Reading a nanobody interface built around an exposed tryptophan

The residue to look at first is W41 on the target, a large aromatic side chain that the binder can reach from several loops. The target is a TfoX/Sxy family DNA transformation protein from Kaistia, and the binder is a nanobody.

Target sequence: MSDRPIRLVPGIGPTTAGWLEAVDIRFESDLRRIGAVEAYWRLKHRDPDRVSLNALWCLYAVIEDIPMRAVDAESKSRLRAQLDSGNP
Starting binder sequence: QVQLQESGGGLEQPGGSLRLSCATSGVTSSRYQLGWYRQAPGKQRELVATFIGSGRTLYADFVEGRFTISRDNAKNTVYLQMNGLRPEDTAVYYCHALRFSLYSDSDYQYWGQGTQVTVSS

Folding the sequences together gives this model.
Amino acid sequence: MSDRPIRLVPGIGPTTAGWLEAVDIRFESDLRRIGAVEAYWRLKHRDPDRVSLNALWCLYAVIEDIPMRAVDAESKSRLRAQLDSGNP
Amino acid sequence: QVQLQESGGGLEQPGGSLRLSCATSGVTSSRYQLGWYRQAPGKQRELVATFIGSGRTLYADFVEGRFTISRDNAKNTVYLQMNGLRPEDTAVYYCHALRFSLYSDSDYQYWGQGTQVTVSS
């Protein structure tokens, strides 16, 4: 079980990697421990004008080990509900 | 329509305190995330403190426990209590509302006009 630097995680591009590193999410295990919704909030409030819900779908897909296009409408609806409640 | 109006800014000495208020209207859903940002001369606007959801808060690292965000839902008002003021806290402070689209990857953001906080050196 290896702990990849966040830049090397499949599905995380250079922009998203830079955002994650700026909020001290440096390794794959950091992201998996923190979770998609909490990580998204850190990114959103650091750069509210550039961070969109697409970043949340990306983070969720990485954690679930699925392609981003496999994130379906039901999963997106559940994630939006988590954002509105503020719960991790 | 969402309207946000800040008040309570002013001139203060280092170590002093101020309480900022943001009167909100049109914020009729728990889906709005309310908070405070600031912009100092020559700098980009940055998070100070924000609610996420009904009870959680995020604070910027520079706050260092000196500021507290709160709200009074009966008065539709969000507050920022600022203690231990420093000259580097000098900025325009903006009330901010964020709501996510139900149907797209878009969000909706609303900003107040800002209130000036000046901490003399």

Everything here is computed, not measured: the poses are models, and each "better" or "worse" reflects how a structure prediction model rated that variant's interface. Whether any of these designs really binds is unknown.

In the starting model, the binder's Q33 (CDR1), I52 (CDR2) and F100 (CDR3) all packed against target W41. F100 also touched target Y40, L53 and L83. Next to this greasy patch lay charged target residues: E38 was paired with binder R56, K44 with binder D107, R80 with binder D105, and D84 with binder R31. Target H45 and P48 met the binder's framework residues Y37 and L47, along with T50, L58 and Q109.

Each step below was tried on the best design so far, which I call the baseline.

1. The mutations were Q33H in CDR1 and G55F in CDR2. Q33 packed on target W41, while G55 had no steady contact. Our calculations indicated that the pair was neutral toward complex formation with the target, so the baseline stayed as it was. H33 kept W41 and added packing and a hydrogen bond to target H45, but the whole pose shifted. Y37 lost its contacts with H45 and P48, and F100 came off L53. Gains and losses may simply have offset each other.

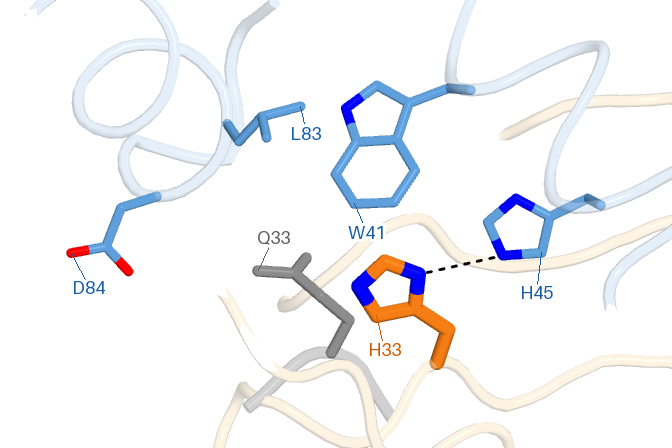
Close-up of Q33H, with the old side chain in gray, the new one in orange, and target residues W41, H45, L83 and D84 in blue. Throughout, dashed lines are the polar contacts of just the one model drawn; the text counts only contacts that most of the models share.

2. The mutation was L102E, in CDR3. L102 made only marginal contact with target R80. According to the prediction, L102E made the binder better at holding the target, and it became the new baseline. E102 itself still only grazed R80. Nearby, D105 gave up its salt bridge with R80 and formed a backbone-to-backbone hydrogen bond with target L53. An acid suits the neighborhood of a basic arginine better than a leucine does, which may be part of the reason.

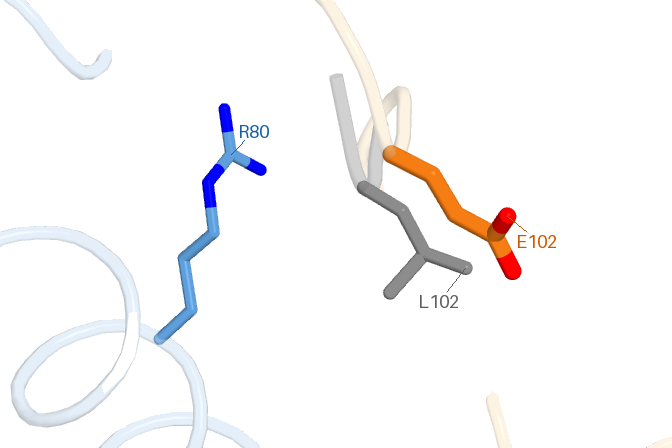
Close-up of L102E beside target residue R80.

3. The mutation was L98I, in CDR3. In the new baseline, L98 packed on target W41 and K44. With L98I installed, the binder was predicted to prove inferior, and the mutation was dropped. I98 kept only a faint contact with K44 and lost W41. Isoleucine is as greasy as leucine but branches closer to the backbone, so shape rather than polarity is the likely issue.

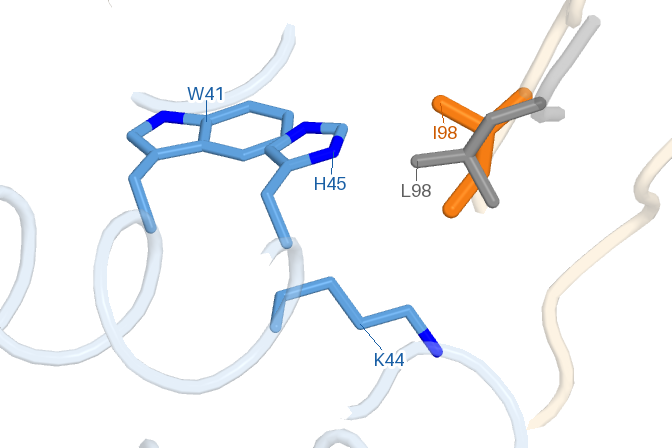
Close-up of L98I near target residues W41, K44 and H45.

4. The mutations were S54R and G55F, neighbors in CDR2. S54 bonded to target S85 twice, once backbone to backbone and once through its side chain; G55 had no steady contact. Under this pair, the interface with the target was predicted to become weaker, and the baseline stood. R54 kept only the backbone bond, and F55 just brushed S85 and N87. A big aromatic ring with so little to pack against is a plausible cost, but this step can't separate the two mutations.

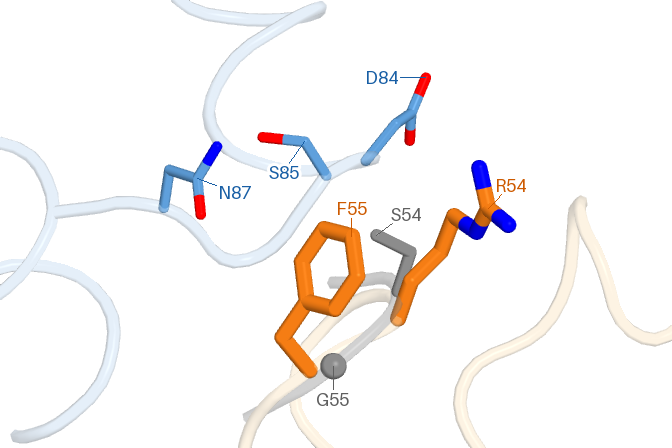
Close-up of S54R and G55F near target residues D84, S85 and N87.

5. The mutations were L98V and D105L, both in CDR3. L98 packed on target W41 and K44. D105 packed on L53 and W57, hydrogen-bonded to W57, and shared the backbone bond with L53. Were the binder to take on both, the predicted result would be a large loss of binding, so neither was kept. The model couldn't settle on a trustworthy pose, so there are no new contacts to read. Leucine can't replace the hydrogen bond from aspartate's side chain, though the blame can't be split between the two.

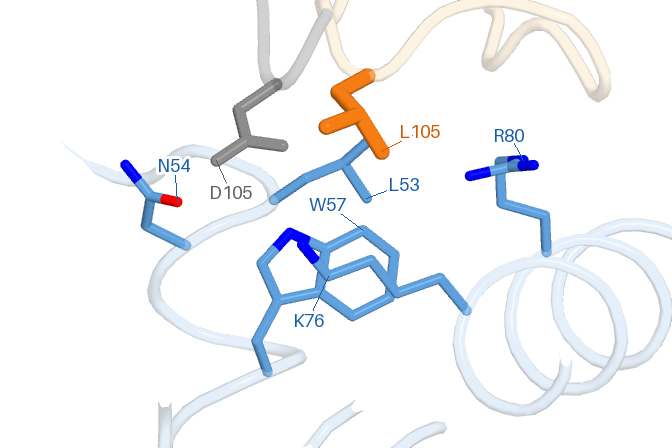
Close-up of D105L near target residues L53, N54, W57, K76 and R80.

6. The mutations were F100P and S104E, again in CDR3. F100 packed on target Y40, W41, L53 and L83, and S104 made a hydrogen bond to R80 through its backbone. Under this pair, predicted affinity for the target went down sharply, and the baseline was unchanged. Once more the model gave no reliable placement. Proline is smaller, rigid and not aromatic, so it probably can't fill the space of the phenylalanine ring. What S104E contributed is unknown.

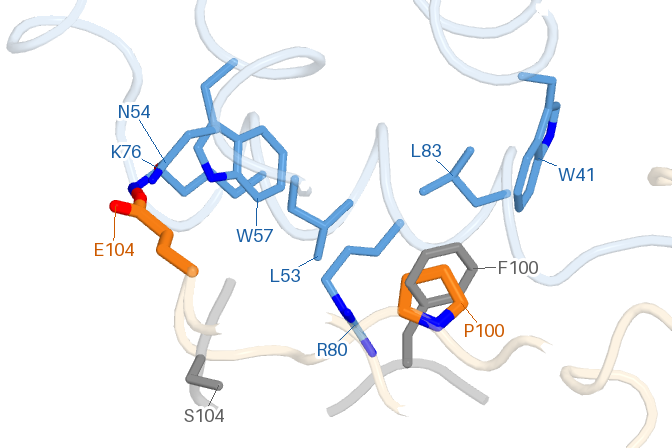
Close-up of F100P and S104E near target residues W41, L53, N54, W57, K76, R80 and L83.

7. The mutation was G55F on its own. G55 had no steady contact with the target. Our calculations indicated that G55F disfavored complex formation with the target, and it was not carried forward. F55 found no steady partner either. The likely problem is a large hydrophobic side chain that gains nothing from the target in return for its bulk.

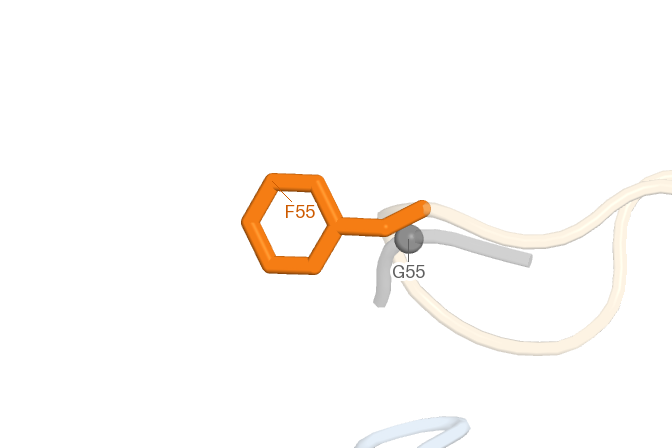
Close-up of G55F, with no target residue close enough to be drawn.

8. The mutations were S54R in CDR2 and S104D in CDR3. S54 held target S85 through both its backbone and its side chain, and S104's backbone bonded to R80. According to the prediction, the pair made the binder better at holding the target, and this became the new baseline. R54 kept the backbone bond and packed on S85 instead of bonding through its side chain. D104 kept its backbone bond to R80. An added acid near that arginine is favorable on charge grounds, but the two mutations came together and neither can be given the credit.

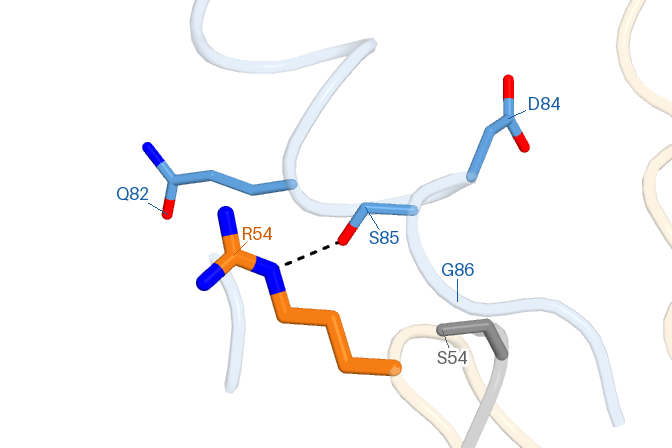
Close-up of S54R near target residues Q82, D84, S85 and G86.

9. The mutations were I52K and L58Q, both in CDR2. I52 packed on target W41, and L58 packed on H45. With both installed, the binder was predicted to prove far inferior, and the baseline held. On paper the new contacts looked good: K52 formed a salt bridge with target E38, and Q58 a hydrogen bond with H45. But hydrophobic packing on both rings was gone, Y37 lost its bond to H45, and D105 lost L53. The polar gains apparently didn't pay for that.

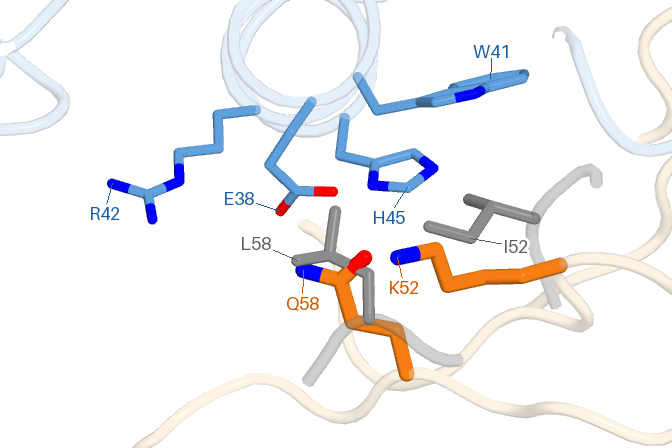
Close-up of I52K and L58Q near target residues E38, W41, R42 and H45.

10. The mutation was I52D, at the same CDR2 position that packed on target W41. Under I52D, the interface with the target was predicted to become much weaker, and the mutation was rejected. D52 had no steady contact. D105 regained a salt bridge with R80 but lost L53, and Y37 again lost its bond to H45. Lysine and aspartate carry opposite charges and both did badly here, which suggests that the missing piece is the greasy side chain against W41.

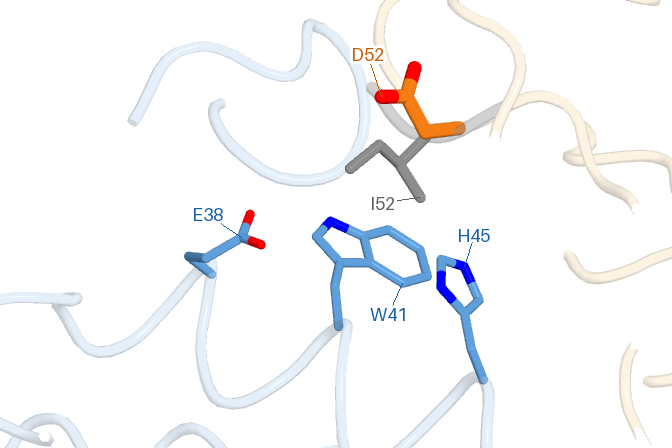
Close-up of I52D near target residues E38, W41 and H45.

11. The mutation was G53L, in CDR2. G53 sat close to target W41, L83 and S85 with only slight contact. Were the binder to take on G53L, the predicted result would be a large loss of binding, so the baseline stayed. L53 of the binder packed on target D84, a poor match for a greasy side chain. Q33 lost its hydrogen bond to the backbone of target L83, and Y37 and T50 lost contacts with H45. There is probably no room for a side chain here.

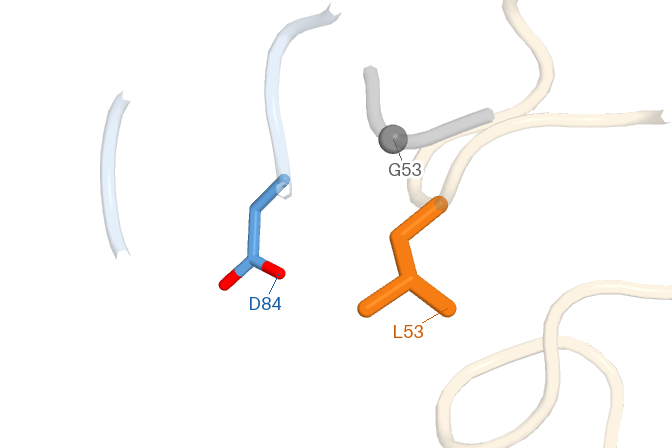
Close-up of G53L near target residue D84, with the old binder laid onto the new pose.

12. The mutation was Q33H alone. Q33 now packed on target W41 and also hydrogen-bonded to the backbone of L83. Under Q33H, predicted affinity for the target went down, and glutamine was retained. H33 kept both contacts. The one listed loss was elsewhere, in the D105 backbone bond to target L53, so the contacts at position 33 don't explain the result.

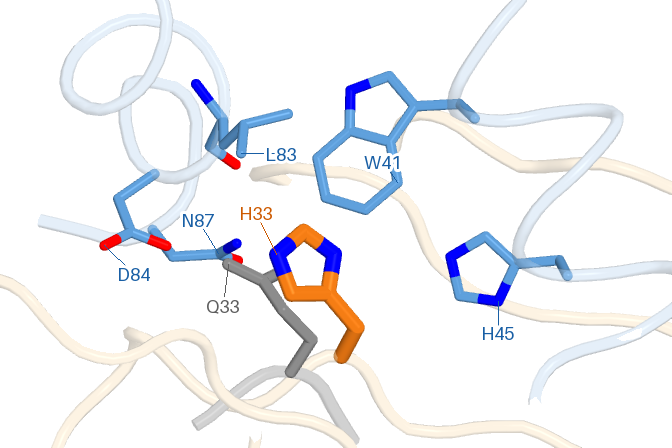
Close-up of Q33H near target residues W41, H45, L83, D84 and N87.

13. The mutations were R31N and Q33H, both in CDR1. In this baseline R31 no longer had a steady contact, while Q33 held target W41 and the backbone of L83. Our calculations indicated that the pair disfavored complex formation with the target, and it was not adopted. N31 touched nothing steadily. H33 stayed on W41 but hydrogen-bonded to D84 instead of L83. That swap may matter, though Q33H alone also did worse with the L83 bond intact.

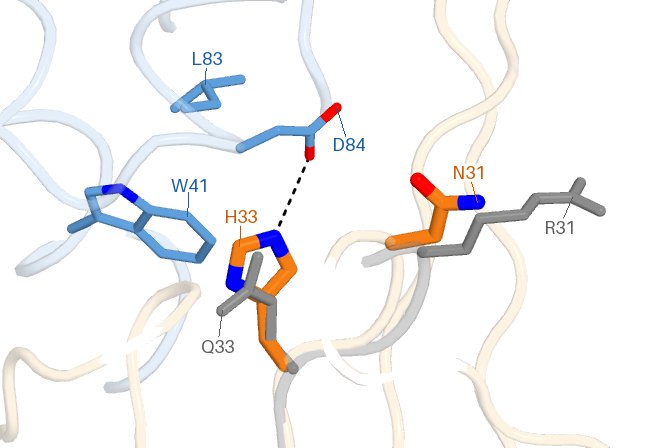
Close-up of Q33H and R31N near target residues W41, L83 and D84.

14. The mutations were R31N and G55F. R31 had no steady contact, and G55 only skimmed target S85. According to the prediction, the pair made the binder worse at holding the target, and the baseline was kept. Neither new residue gained a real contact, and Q33 lost its bond to the L83 backbone. The idle bulk of F55 is again a reasonable suspect, with any part played by R31N unresolved.

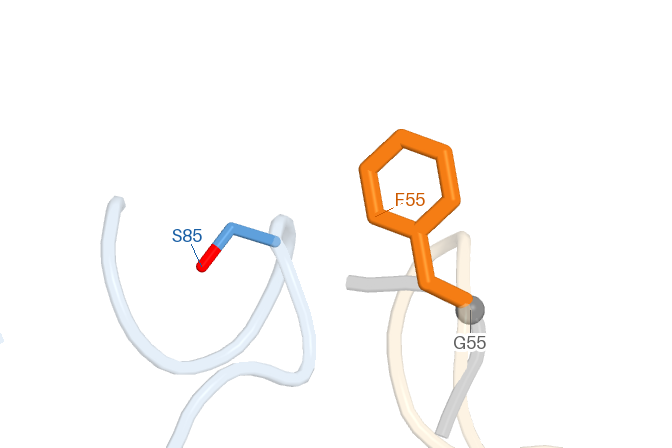
Close-up of G55F near target residue S85.

15. The mutations were S30G in CDR1 and L98I in CDR3. S30 lightly touched target N87 and P88, and L98 packed on W41 and K44. With both installed, the binder was predicted to prove inferior, and neither was carried on. G30 only grazed D84. I98 lost W41 and barely met K44, just as when L98I was tried alone, and Q109 lost its packing on P48. The poorer fit of isoleucine probably contributed.

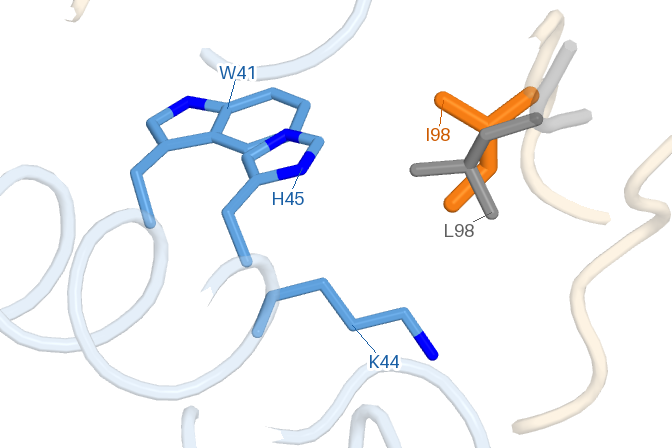
Close-up of L98I near target residues W41, K44 and H45.

16. The mutation was Y32F, in CDR1. Y32 had no steady contact with the target. Under Y32F, the interface with the target was predicted to become neither stronger nor weaker, and the baseline stayed. F32 only brushed S85. The change removes one hydroxyl, and that hydroxyl had no target partner to lose.

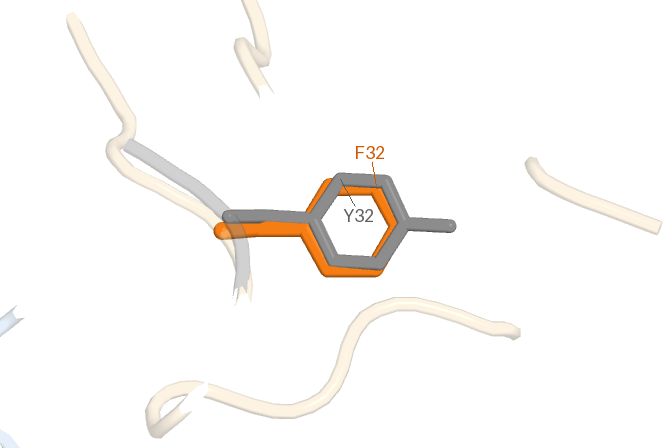
Close-up of Y32F, with no target residue close enough to be drawn.

17. The mutation was D107R, in CDR3. D107 formed a salt bridge with target K44. Were the binder to take on D107R, the predicted result would be a large loss of binding, so aspartate stayed. The model no longer gave a dependable pose. Swapping an acid for a base facing a lysine turns attraction into repulsion, which is the likely cause.

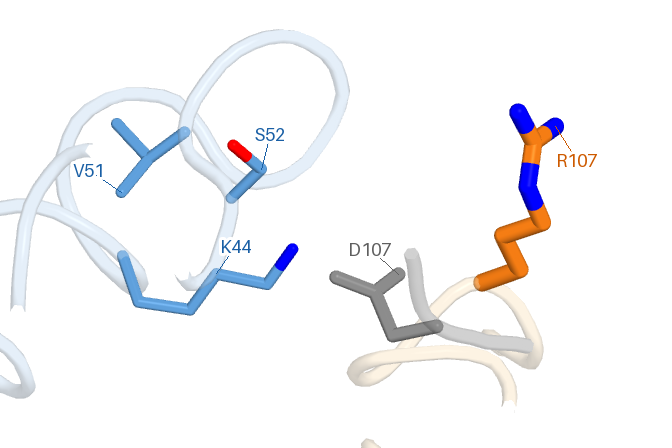
Close-up of D107R near target residues K44, V51 and S52.

18. The mutation was S29I, in CDR1. S29 made only a slight contact with target P88. Under S29I, predicted affinity for the target went down, and the mutation was discarded. I29 had no steady contact, while W111 of the binder newly packed on P48. These contacts don't explain the drop.

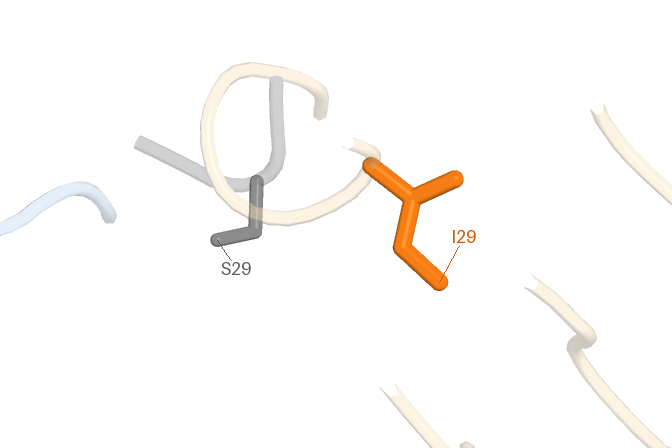
Close-up of S29I, with the old binder laid onto the new pose and no target residue close enough to be drawn.

19. The mutation was G55F, now alone on the baseline carrying R54 and D104. G55 lightly touched target S85. Our calculations indicated that G55F disfavored complex formation with the target, and glycine stayed. F55 merely skimmed S85 and P88. As before, the ring seems to add bulk without useful packing.

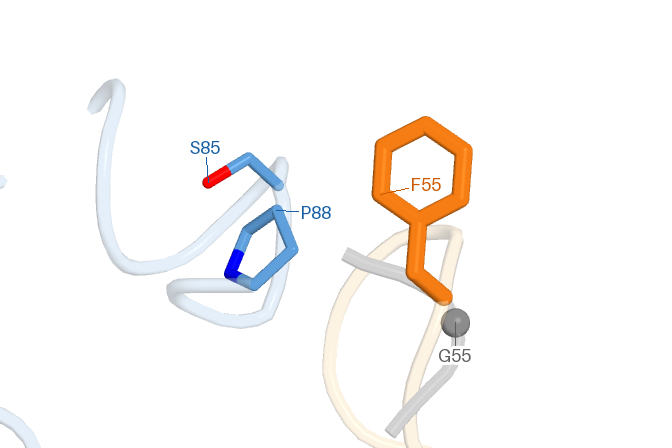
Close-up of G55F near target residues S85 and P88.

The overall best design is therefore the starting binder plus L102E, S54R and S104D, and it was predicted to be far better than the start.

Final binder sequence: QVQLQESGGGLEQPGGSLRLSCATSGVTSSRYQLGWYRQAPGKQRELVATFIGRGRTLYADFVEGRFTISRDNAKNTVYLQMNGLRPEDTAVYYCHALRFSEYDDSDYQYWGQGTQVTVSS

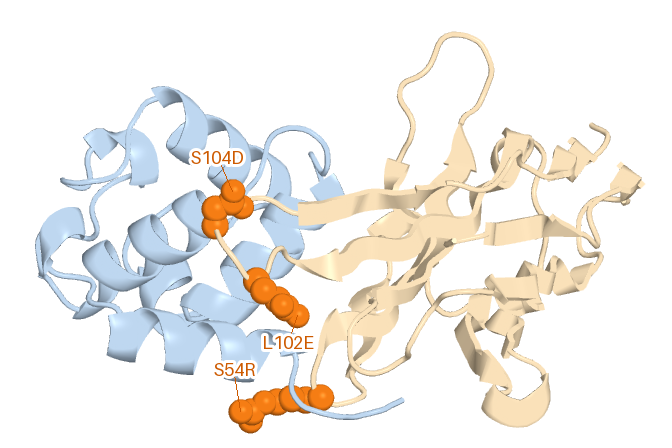
The whole final complex, with the target in pale blue, the binder in pale orange, and the side chains that differ from the start as orange spheres.

What does this target want from a binder? The predictions favor a greasy, well-shaped center around target W41. Keep I52 hydrophobic, since both charged replacements did much worse. Keep leucine at 98, since isoleucine lost the W41 contact. F100 probably needs to stay a large aromatic, though proline was only tested alongside S104E. Q33 also looks best left alone: histidine was worse in the improved design, and only broke even in the starting one, together with G55F.

Around that center, match charges. D107 opposite target K44 should stay acidic. Acids near target R80 look favorable: L102E helped on its own, while S104D helped only in company with S54R. D105 appears worth keeping for its contacts with L53 and W57, but its one replacement came with L98V. R56, paired with target E38, was never tested.

Finally, avoid bulk where the loop has none. G53 should remain glycine, and phenylalanine at 55 did worse both times it was tried alone. At the edge, arginine at 54 is acceptable beside target S85, and Y32 tolerates phenylalanine. A new salt bridge or hydrogen bond isn't automatically a gain: I52K with L58Q made one of each and was still predicted to be much worse, with the packing on W41 and H45 lost.